Designing a nanobody against an (R)-specific enoyl-CoA hydratase

The target was a bacterial (R)-specific enoyl-CoA hydratase, an enzyme that adds water across a double bond in fatty acid intermediates. The site was a stretch of beta strands and nearby loops, rich in small side chains.

Target sequence: MNKNLSRFDALRIDDSASVTRSFDRQALRDWCQLAHIAAEWPEVPEPLIAGLFSYLLGEELPGHGTNYLKQHMQFHAPAQVDEPLTATVTVTRLRDDKALVNLETRCTGAGGRLICEGDALVLFQC

Starting nanobody: QVQLQESGGGLVQAGGSLRLSCAASGSTSSIINMGWYRQAPGKQREFVAISHGGDANYAGSVKGRFTISRDNAKNTVYLQMNSLEPEDTAVYYCNVLTPKDAYWGQGTQVTVSA

Modelled complex:
């Protein structure tokens, strides 16, 4: 077999990627304007946290060419304005015949406190 | 499985500077980020700064005065604290995040006198 390995073939179980971000009051206001929400949101909206996973999946692991198919998230605690949030995605299953990748998703806040956890299913045809 | 050793605390006059260090040992290849938290008497532990990849995040109260940096070869994080104020008086704790757990140092006292 020659060296015609796809980017999918480079993926391994337990590969992970992470990013740390915080959201200030202006970021929350900008989100409310975009989402057409009049009332102020006192804590970081869940879609902003989900956006961290979308960033990781699309930019880091598996990266460009990833299509988001399914997501489950369970939130354990609210994330606060200006809190450092660390989002991590970890490959848990690979199905190369279907170009499918399962990942665990996890967001921790200050000191490692658990904000949310869940999983994602993505299509990666690269 | 990560052991943390903090150093650099002490007594300093307002307007002064201190540099804290936190060295990690053990299972350090899995470290996601390293950071600093602080706890003043009678208050809850609060975030100060975190180093992640090539970037850093700061609490608003220390932005512009404190700088976090990391030496990956030594698995050591530093906190340069400038323009110290009495309100910065606290025990400063190192924190390390791995995929499985978070680890805390024992803390180092910083006291800023008027």
């Amino acid at each position: 077999m020659n060296k015609n390995l796809s980017r999918f073939d480079a993926l391994r179980i337990d590969d992970s990627a992470s990013v740390t971000r915080s959201f200030d009051r202006q970021a929350l206001r900008d989100w409310c304007q975009l989402a057409h929400i009049a009332a102020e949101w006192p804590e970081v909206p869940e879609p902003l946290i989900a956006g961290l996973f979308s960033y990781l999946l699309g930019e880091e692991l598996p990266g460009h060419g990833t299509n988001y198919l399914k997501q489950h998230m369970q939130f354990h605690a609210p994330a606060q304005v200006d809190e450092p949030l660390t989002a991590t995605v970890t490959v848990t299953r690979l199905r190369d015949d279907k170009a499918l990748v399962n990942l665990e998703t996890r967001c921790t806040g200050a000191g490692g406190r658990l904000i949310c956890e869940g999983d994602a299913l993505v299509l990666f045809q690269c | 499985q990560v052991q943390l050793q903090e150093s650099g605390g002490g007594l300093v006059q307002a307007g002064g500077s201190l540099r804290l260090s936190c060295a990690a040992s053990g299972s350090t290849s899995s470290i996601i980020n390293m950071g600093w938290y602080r706890q003043a008497p009678g208050k809850q532990r609060e975030f100060v700064a975190i180093s992640h990849g090539g970037d850093a995040n700061y609490a608003g109260s220390v932005k512009g005065r404190f700088t976090i940096s990391r030496d990956n070869a030594k698995n050591t994080v530093y906190l340069q604290m400038n323009s110290l104020e009495p309100e910065d008086t606290a025990v400063y704790y190192c924190n390390v995040l791995t995929p499985k757990d978070a680890y805390w140092g024992q803390g180092t006292q910083v006291t800023v006198s008027a």

All structures and binding effects described here were computed, and none was measured. Residues are numbered sequentially along each chain, rather than by an antibody scheme.

In the starting model, the nanobody's binding loops, the CDRs, shared the interface with its framework. Binder N33 and L97 met target T86, and binder H52 lay against target T20. Binder Y37, N95 and W104 gathered around target G111, while binder F47 rested on target P84. Each trial applied one or more swaps to the best design so far, called the baseline.

Trial 1 swapped N to V at position 33 in CDR1, where the asparagine had hydrogen bonded to target T86. Predicted affinity increased, and the variant became the baseline. Valine sat against T86, perhaps suiting the threonine's methyl group. Elsewhere, binder I50 reached target P84, binder H52 gained a hydrogen bond to target T20, and binder L97 moved from target T86 to G112.

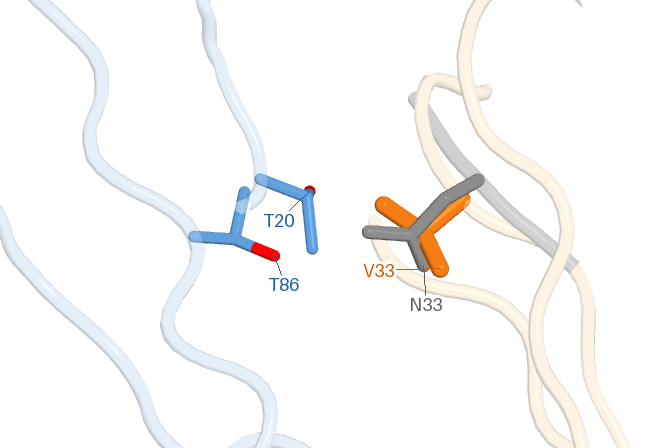
N to V at position 33 with target T20 and T86, showing the old side chain in gray, the new one in orange and target residues in blue. Dashes in these pictures mark polar contacts in a single prediction; the text counts only contacts that most of the models share.

Trial 2 combined I to D at position 32, I to L at position 50 and L to R at position 97, one swap in each CDR. The old residues had touched target S18, P84 and G112, respectively. Predicted binding was far weaker, and the nanobody could not be placed reliably. Putting charges into two nonpolar contacts may have been responsible, though no swap was isolated.

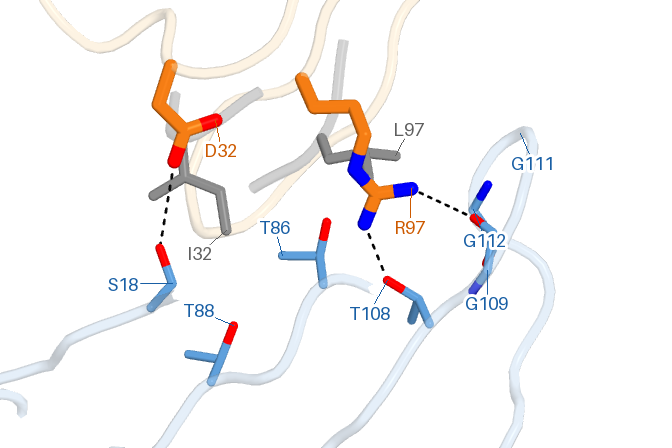
L to R at position 97 and I to D at position 32, with target residues including S18, T86 and G112.

Trial 3 made three swaps: H to S at position 52, N to D at position 95 and K to H at position 100. In CDR2, H52 had lain along target S18, V19 and T20, hydrogen bonding to the serine and threonine. In CDR3, N95 had touched target G111, and K100 had grazed target E104 and R106. Predicted affinity decreased sharply. No dependable complex emerged, so the contacts could not show which swap mattered.

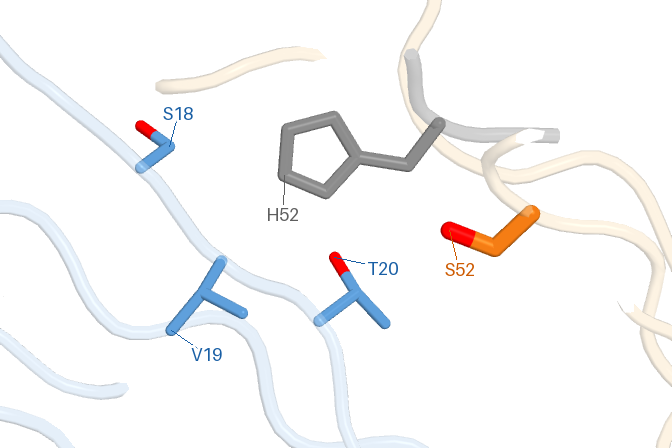
H to S at position 52, with target S18, V19 and T20.

Trial 4 changed only H to N at position 52, replacing the ring that spanned target S18 to T20. This variant was predicted to bind more weakly. Asparagine only brushed target V19 and T20, suggesting that the lost hydrogen bonds and close contact mattered in this setting.

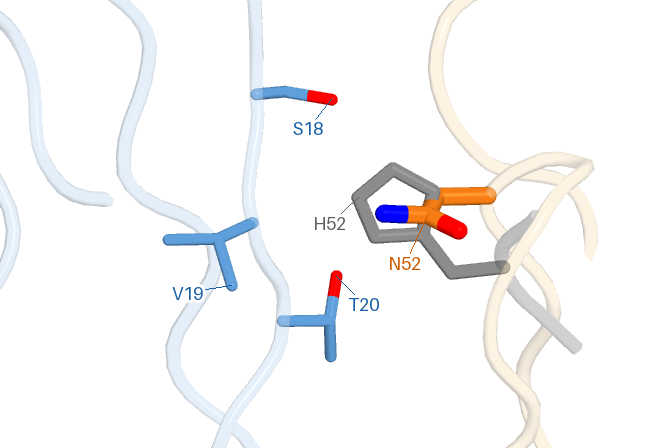
H to N at position 52, with target S18, V19 and T20.

Trial 5 paired H to N at position 52, beside target S18 to T20, with K to Y at position 100, where lysine had scarcely reached target E104 and R106. Predicted binding was essentially unchanged, and the baseline stayed. The tyrosine lay against both charged residues and hydrogen bonded to E104, while binder N52 hydrogen bonded to target T20. Binder I50 also reached T20, binder D55 formed a salt bridge with target R21, and binder P99 made a backbone hydrogen bond to target R106. Compared with trial 4, the tyrosine appeared to repay the cost of losing histidine.

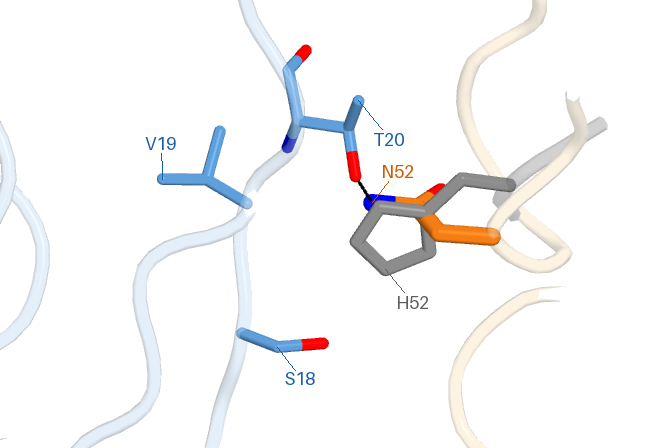
The swap of H to N at position 52, beside target S18, V19 and T20.

Trial 6 swapped I to F at position 50, which had rested on target P84, and K to Y at position 100, loosely beside target E104 and R106. The design was predicted to bind much more weakly, with no trustworthy placement. Since tyrosine had been accommodated in trial 5, crowding by the bulkier phenylalanine was the likelier cause.

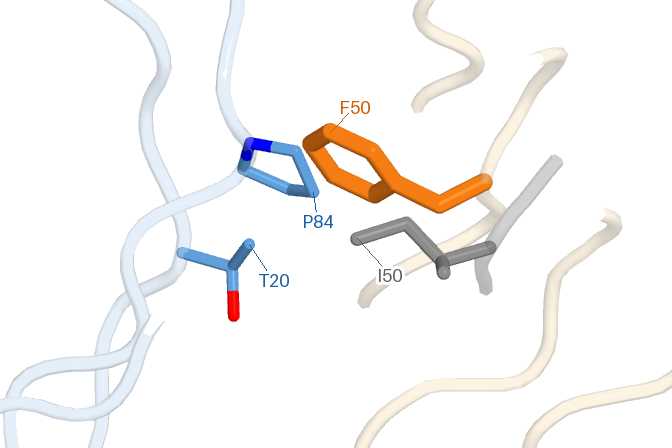
I to F at position 50, with target T20 and P84.

Trial 7 introduced V to T at position 33, against target T86, and H to Y at position 52, along target S18 to T20. Predicted affinity fell steeply, and the bound arrangement was uncertain. Threonine made a nonpolar contact more polar, and tyrosine needed more room than histidine; either could have disturbed the fit.

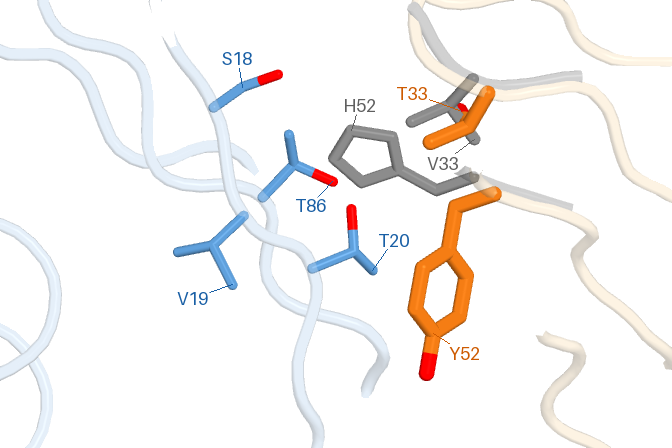
H to Y at position 52 and V to T at position 33, with target S18, V19, T20 and T86.

Trial 8 combined H to N at position 52, N to L at position 57 and P to M at position 99. The histidine had hydrogen bonded to target S18 and T20. N57 in CDR2 had only skimmed target T20 and S22, as P99 in CDR3 had target T88 and R106. Predicted binding was far stronger, and all three swaps entered the baseline.

Binder N52 now hydrogen bonded to target S18, including its backbone. The leucine settled against target R21, S22 and P84, and binder I50 gained contact with target T20. The methionine stretched across target T88, E104 and R106, with a backbone hydrogen bond to R106. The two nonpolar side chains probably filled loose parts of the interface, where even charged residues offer carbon-rich stems to lean on, but their separate contributions were not established.

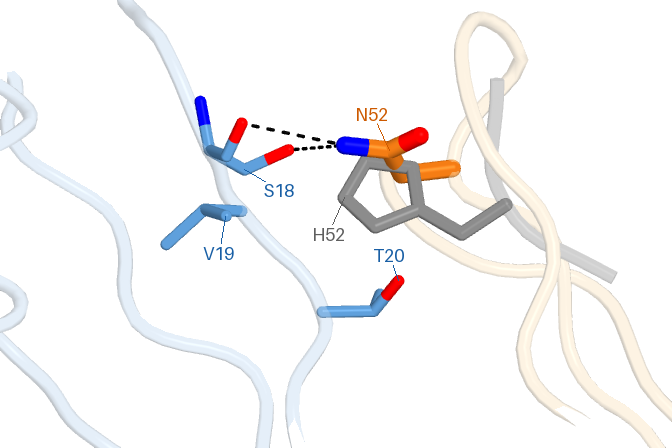
H to N at position 52, shown alongside target S18, V19 and T20.

Trial 9 swapped V to T at position 33, N to T at position 52 and L to H at position 97. The valine had touched target T86, the asparagine target S18 and T20, and the leucine target G112. Predicted affinity decreased greatly. Binder T33 still met target T86, and binder H97 touched target T86 and G112, but binder T52 rested on target S18 without hydrogen bonds. That loss, or the added polarity at the other two positions, may explain the drop.

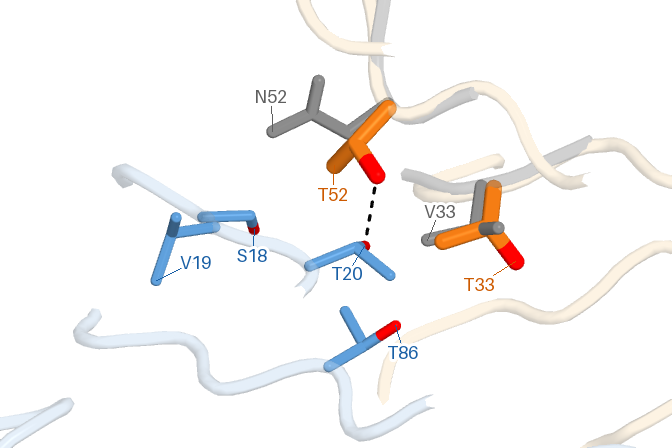
N to T at position 52 and V to T at position 33, with target S18, V19, T20 and T86.

Trial 10 brought together V to I at position 33, D to N at position 55 and N to D at position 95. The valine had met target T86, the CDR2 aspartate had lightly touched target T20 and R21, and the asparagine had lain against target G111. Predicted binding was much weaker. Without a reliable complex, added bulk and relocated charge both remained possible causes.

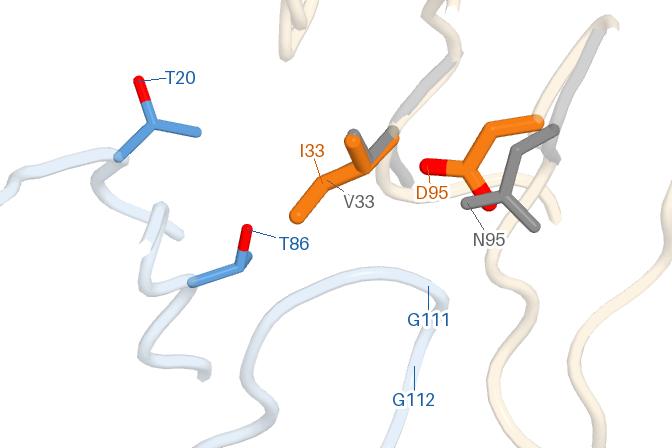
V to I at position 33 and N to D at position 95, overlaid on the earlier design's pose with target T20, T86, G111 and G112.

Trial 11 made a single swap, V to P at position 33, at the contact with target T86. The variant was predicted to bind far more weakly and found no convincing position on the target. Proline restricts the backbone and removes its amide hydrogen, so it may have distorted this end of CDR1.

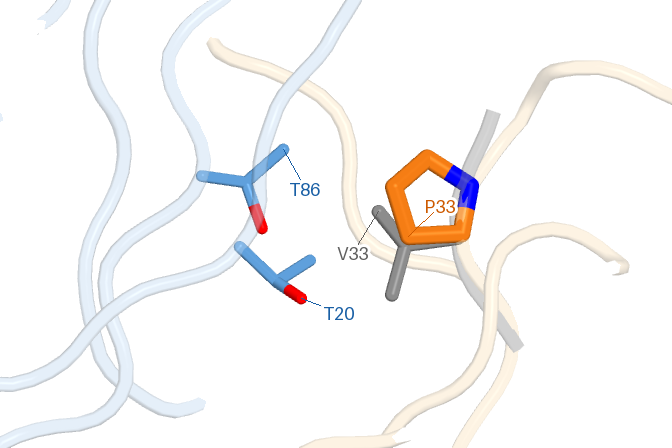
V to P at position 33, overlaid on the earlier design's pose with target T20 and T86.

Trial 12 swapped L to V at position 97, against target G112, and K to Y at position 100, which had only grazed target R106. The design was predicted to bind more tightly and became the baseline. Valine kept the G112 contact, while tyrosine again lay against target E104 and R106 and hydrogen bonded to E104. Binder D55 gained a hydrogen bond to the backbone of target T20, and binder L57 picked up contact with T20 as binder N52 lost it. The echo of trial 5 made tyrosine the likelier contributor, although valine may also have helped.

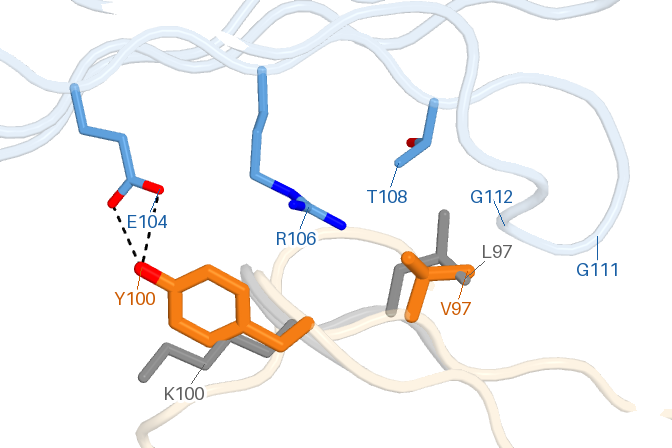
L to V at position 97 and K to Y at position 100, with target residues including E104, R106 and G112.

Trial 13 restored the original CDR3 through V to L at position 97, M to P at position 99 and Y to K at position 100. The valine had touched target G112, and the other two had together covered target T88, E104 and R106. Predicted affinity decreased. Leucine kept the G112 contact, but proline retained only the backbone hydrogen bond to R106, and lysine hardly reached the surface. Uncovering that patch was the probable cost.

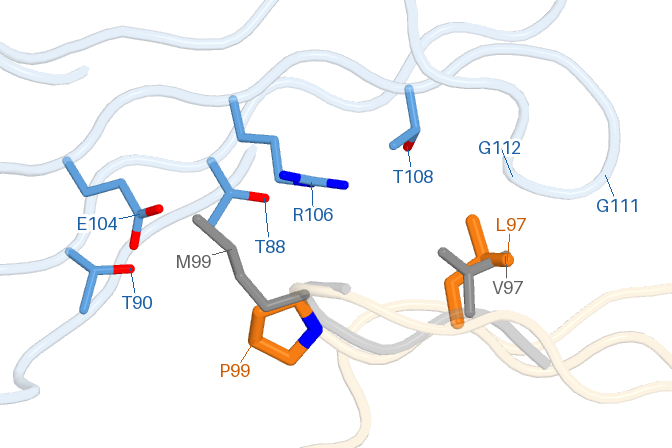
M to P at position 99 and V to L at position 97, with target residues including T88, E104, R106 and G112.

Trial 14 swapped L to R at position 57 and Y to H at position 100. The leucine had nestled among target T20, R21, S22 and P84, and the tyrosine had engaged target E104 and R106. Predicted binding was far weaker, with no clear bound arrangement. A new arginine beside target R21 could have been repelled, and histidine may have been too short to replace tyrosine.

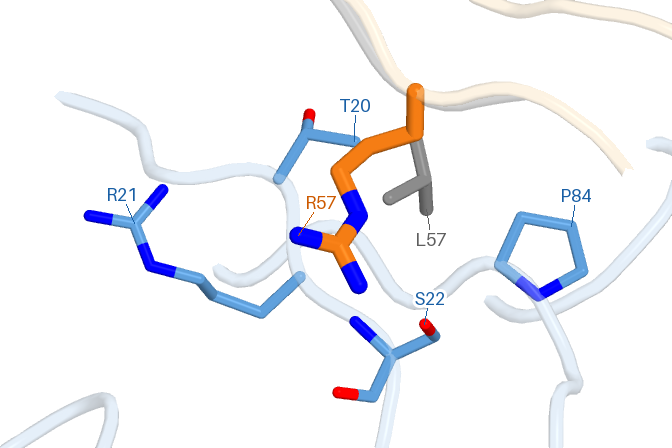
L to R at position 57, overlaid on the earlier design's pose with target T20, R21, S22 and P84.

Trial 15 paired V to I at position 33 with N to T at position 95, at the contacts with target T86 and G111, respectively. Predicted affinity dropped sharply, and the complex could not be modelled with confidence. These chemically modest swaps suggested that at least one of the positions was sensitive to shape.

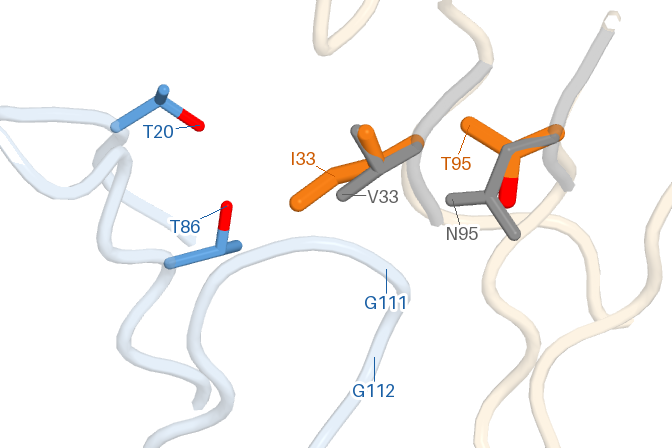
V to I at position 33 and N to T at position 95, overlaid on the earlier design's pose with target T20, T86, G111 and G112.

Trial 16 swapped D to S at position 55 and N to K at position 95. The aspartate had hydrogen bonded to the backbone of target T20 and formed a salt bridge with target R21; the asparagine had touched target G111. The variant was predicted to bind much more weakly and had no reliable placement. Serine could not preserve the charge pairing, and lysine may have fitted poorly beside G111.

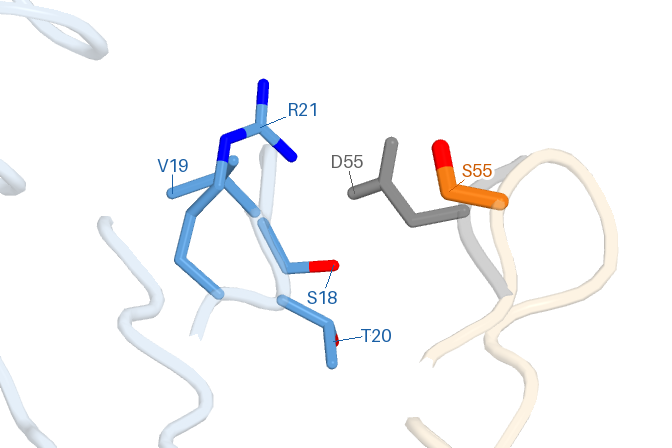
D to S at position 55, overlaid on the earlier design's pose with target S18, V19, T20 and R21.

Trial 17 swapped L to N at position 57, amid target T20, R21, S22 and P84, and Y to K at position 100, against target E104 and R106. Predicted binding was weaker. Asparagine touched only T20, and lysine merely brushed R106, so reduced coverage of one or both patches was the likely reason.

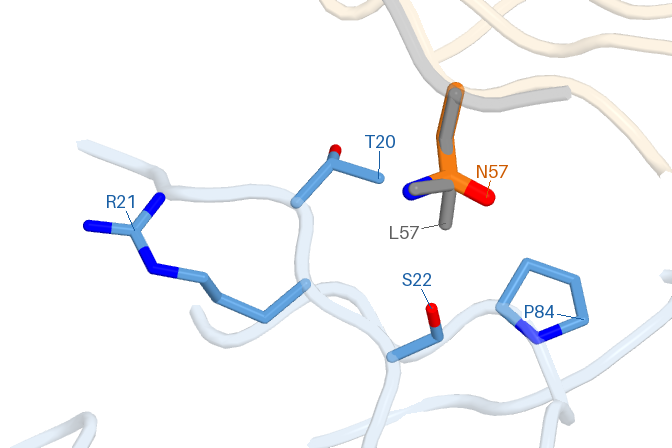
L to N at position 57, with target T20, R21, S22 and P84.

The best design was the baseline from trial 12, predicted to bind far more tightly than the start. It carried V33 from trial 1, N52, L57 and M99 from trial 8, and V97 and Y100 from trial 12, and its interface was modelled with confidence.

Final nanobody: QVQLQESGGGLVQAGGSLRLSCAASGSTSSIIVMGWYRQAPGKQREFVAISNGGDALYAGSVKGRFTISRDNAKNTVYLQMNSLEPEDTAVYYCNVVTMYDAYWGQGTQVTVSA

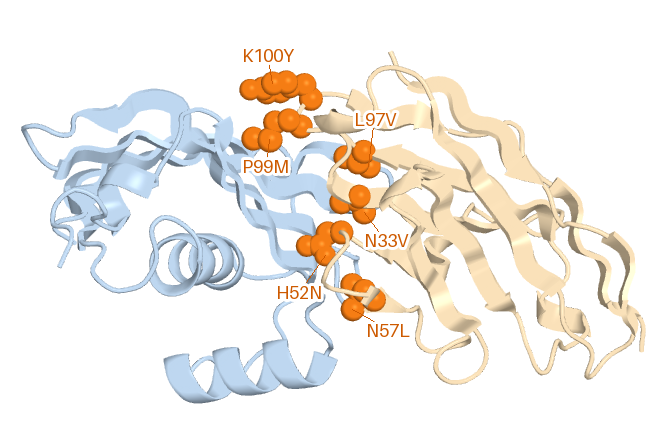
The whole final complex, with the target in pale blue, the binder in pale orange and side chains that differ from the start as orange spheres.

For this target, the predictions favored covering two patches. Around target T20, R21, S22 and P84, they favored aliphatic side chains at binder positions 50 and 57, with an aspartate at 55 to pair with the arginine. Over target T88, E104 and R106, they favored a long nonpolar methionine at binder position 99 and a tyrosine at 100, offering both a ring and a hydrogen bond. Binder position 52 suited a residue able to hydrogen bond to target S18, which asparagine did only in the company of other swaps.

Elsewhere, the favored binder residues were compact: V33 against target T86, V97 or L97 against target G112, and N95 against target G111. Framework Y37, F47 and W104 added aromatic contacts but were never varied. The predictions argued most directly against proline at position 33. They also cautioned against threonine or isoleucine there, larger rings at 50 or 52, new charges at 32, 57 or 97, and replacing binder D55 or N95, although each of those warnings came from swaps made in combination.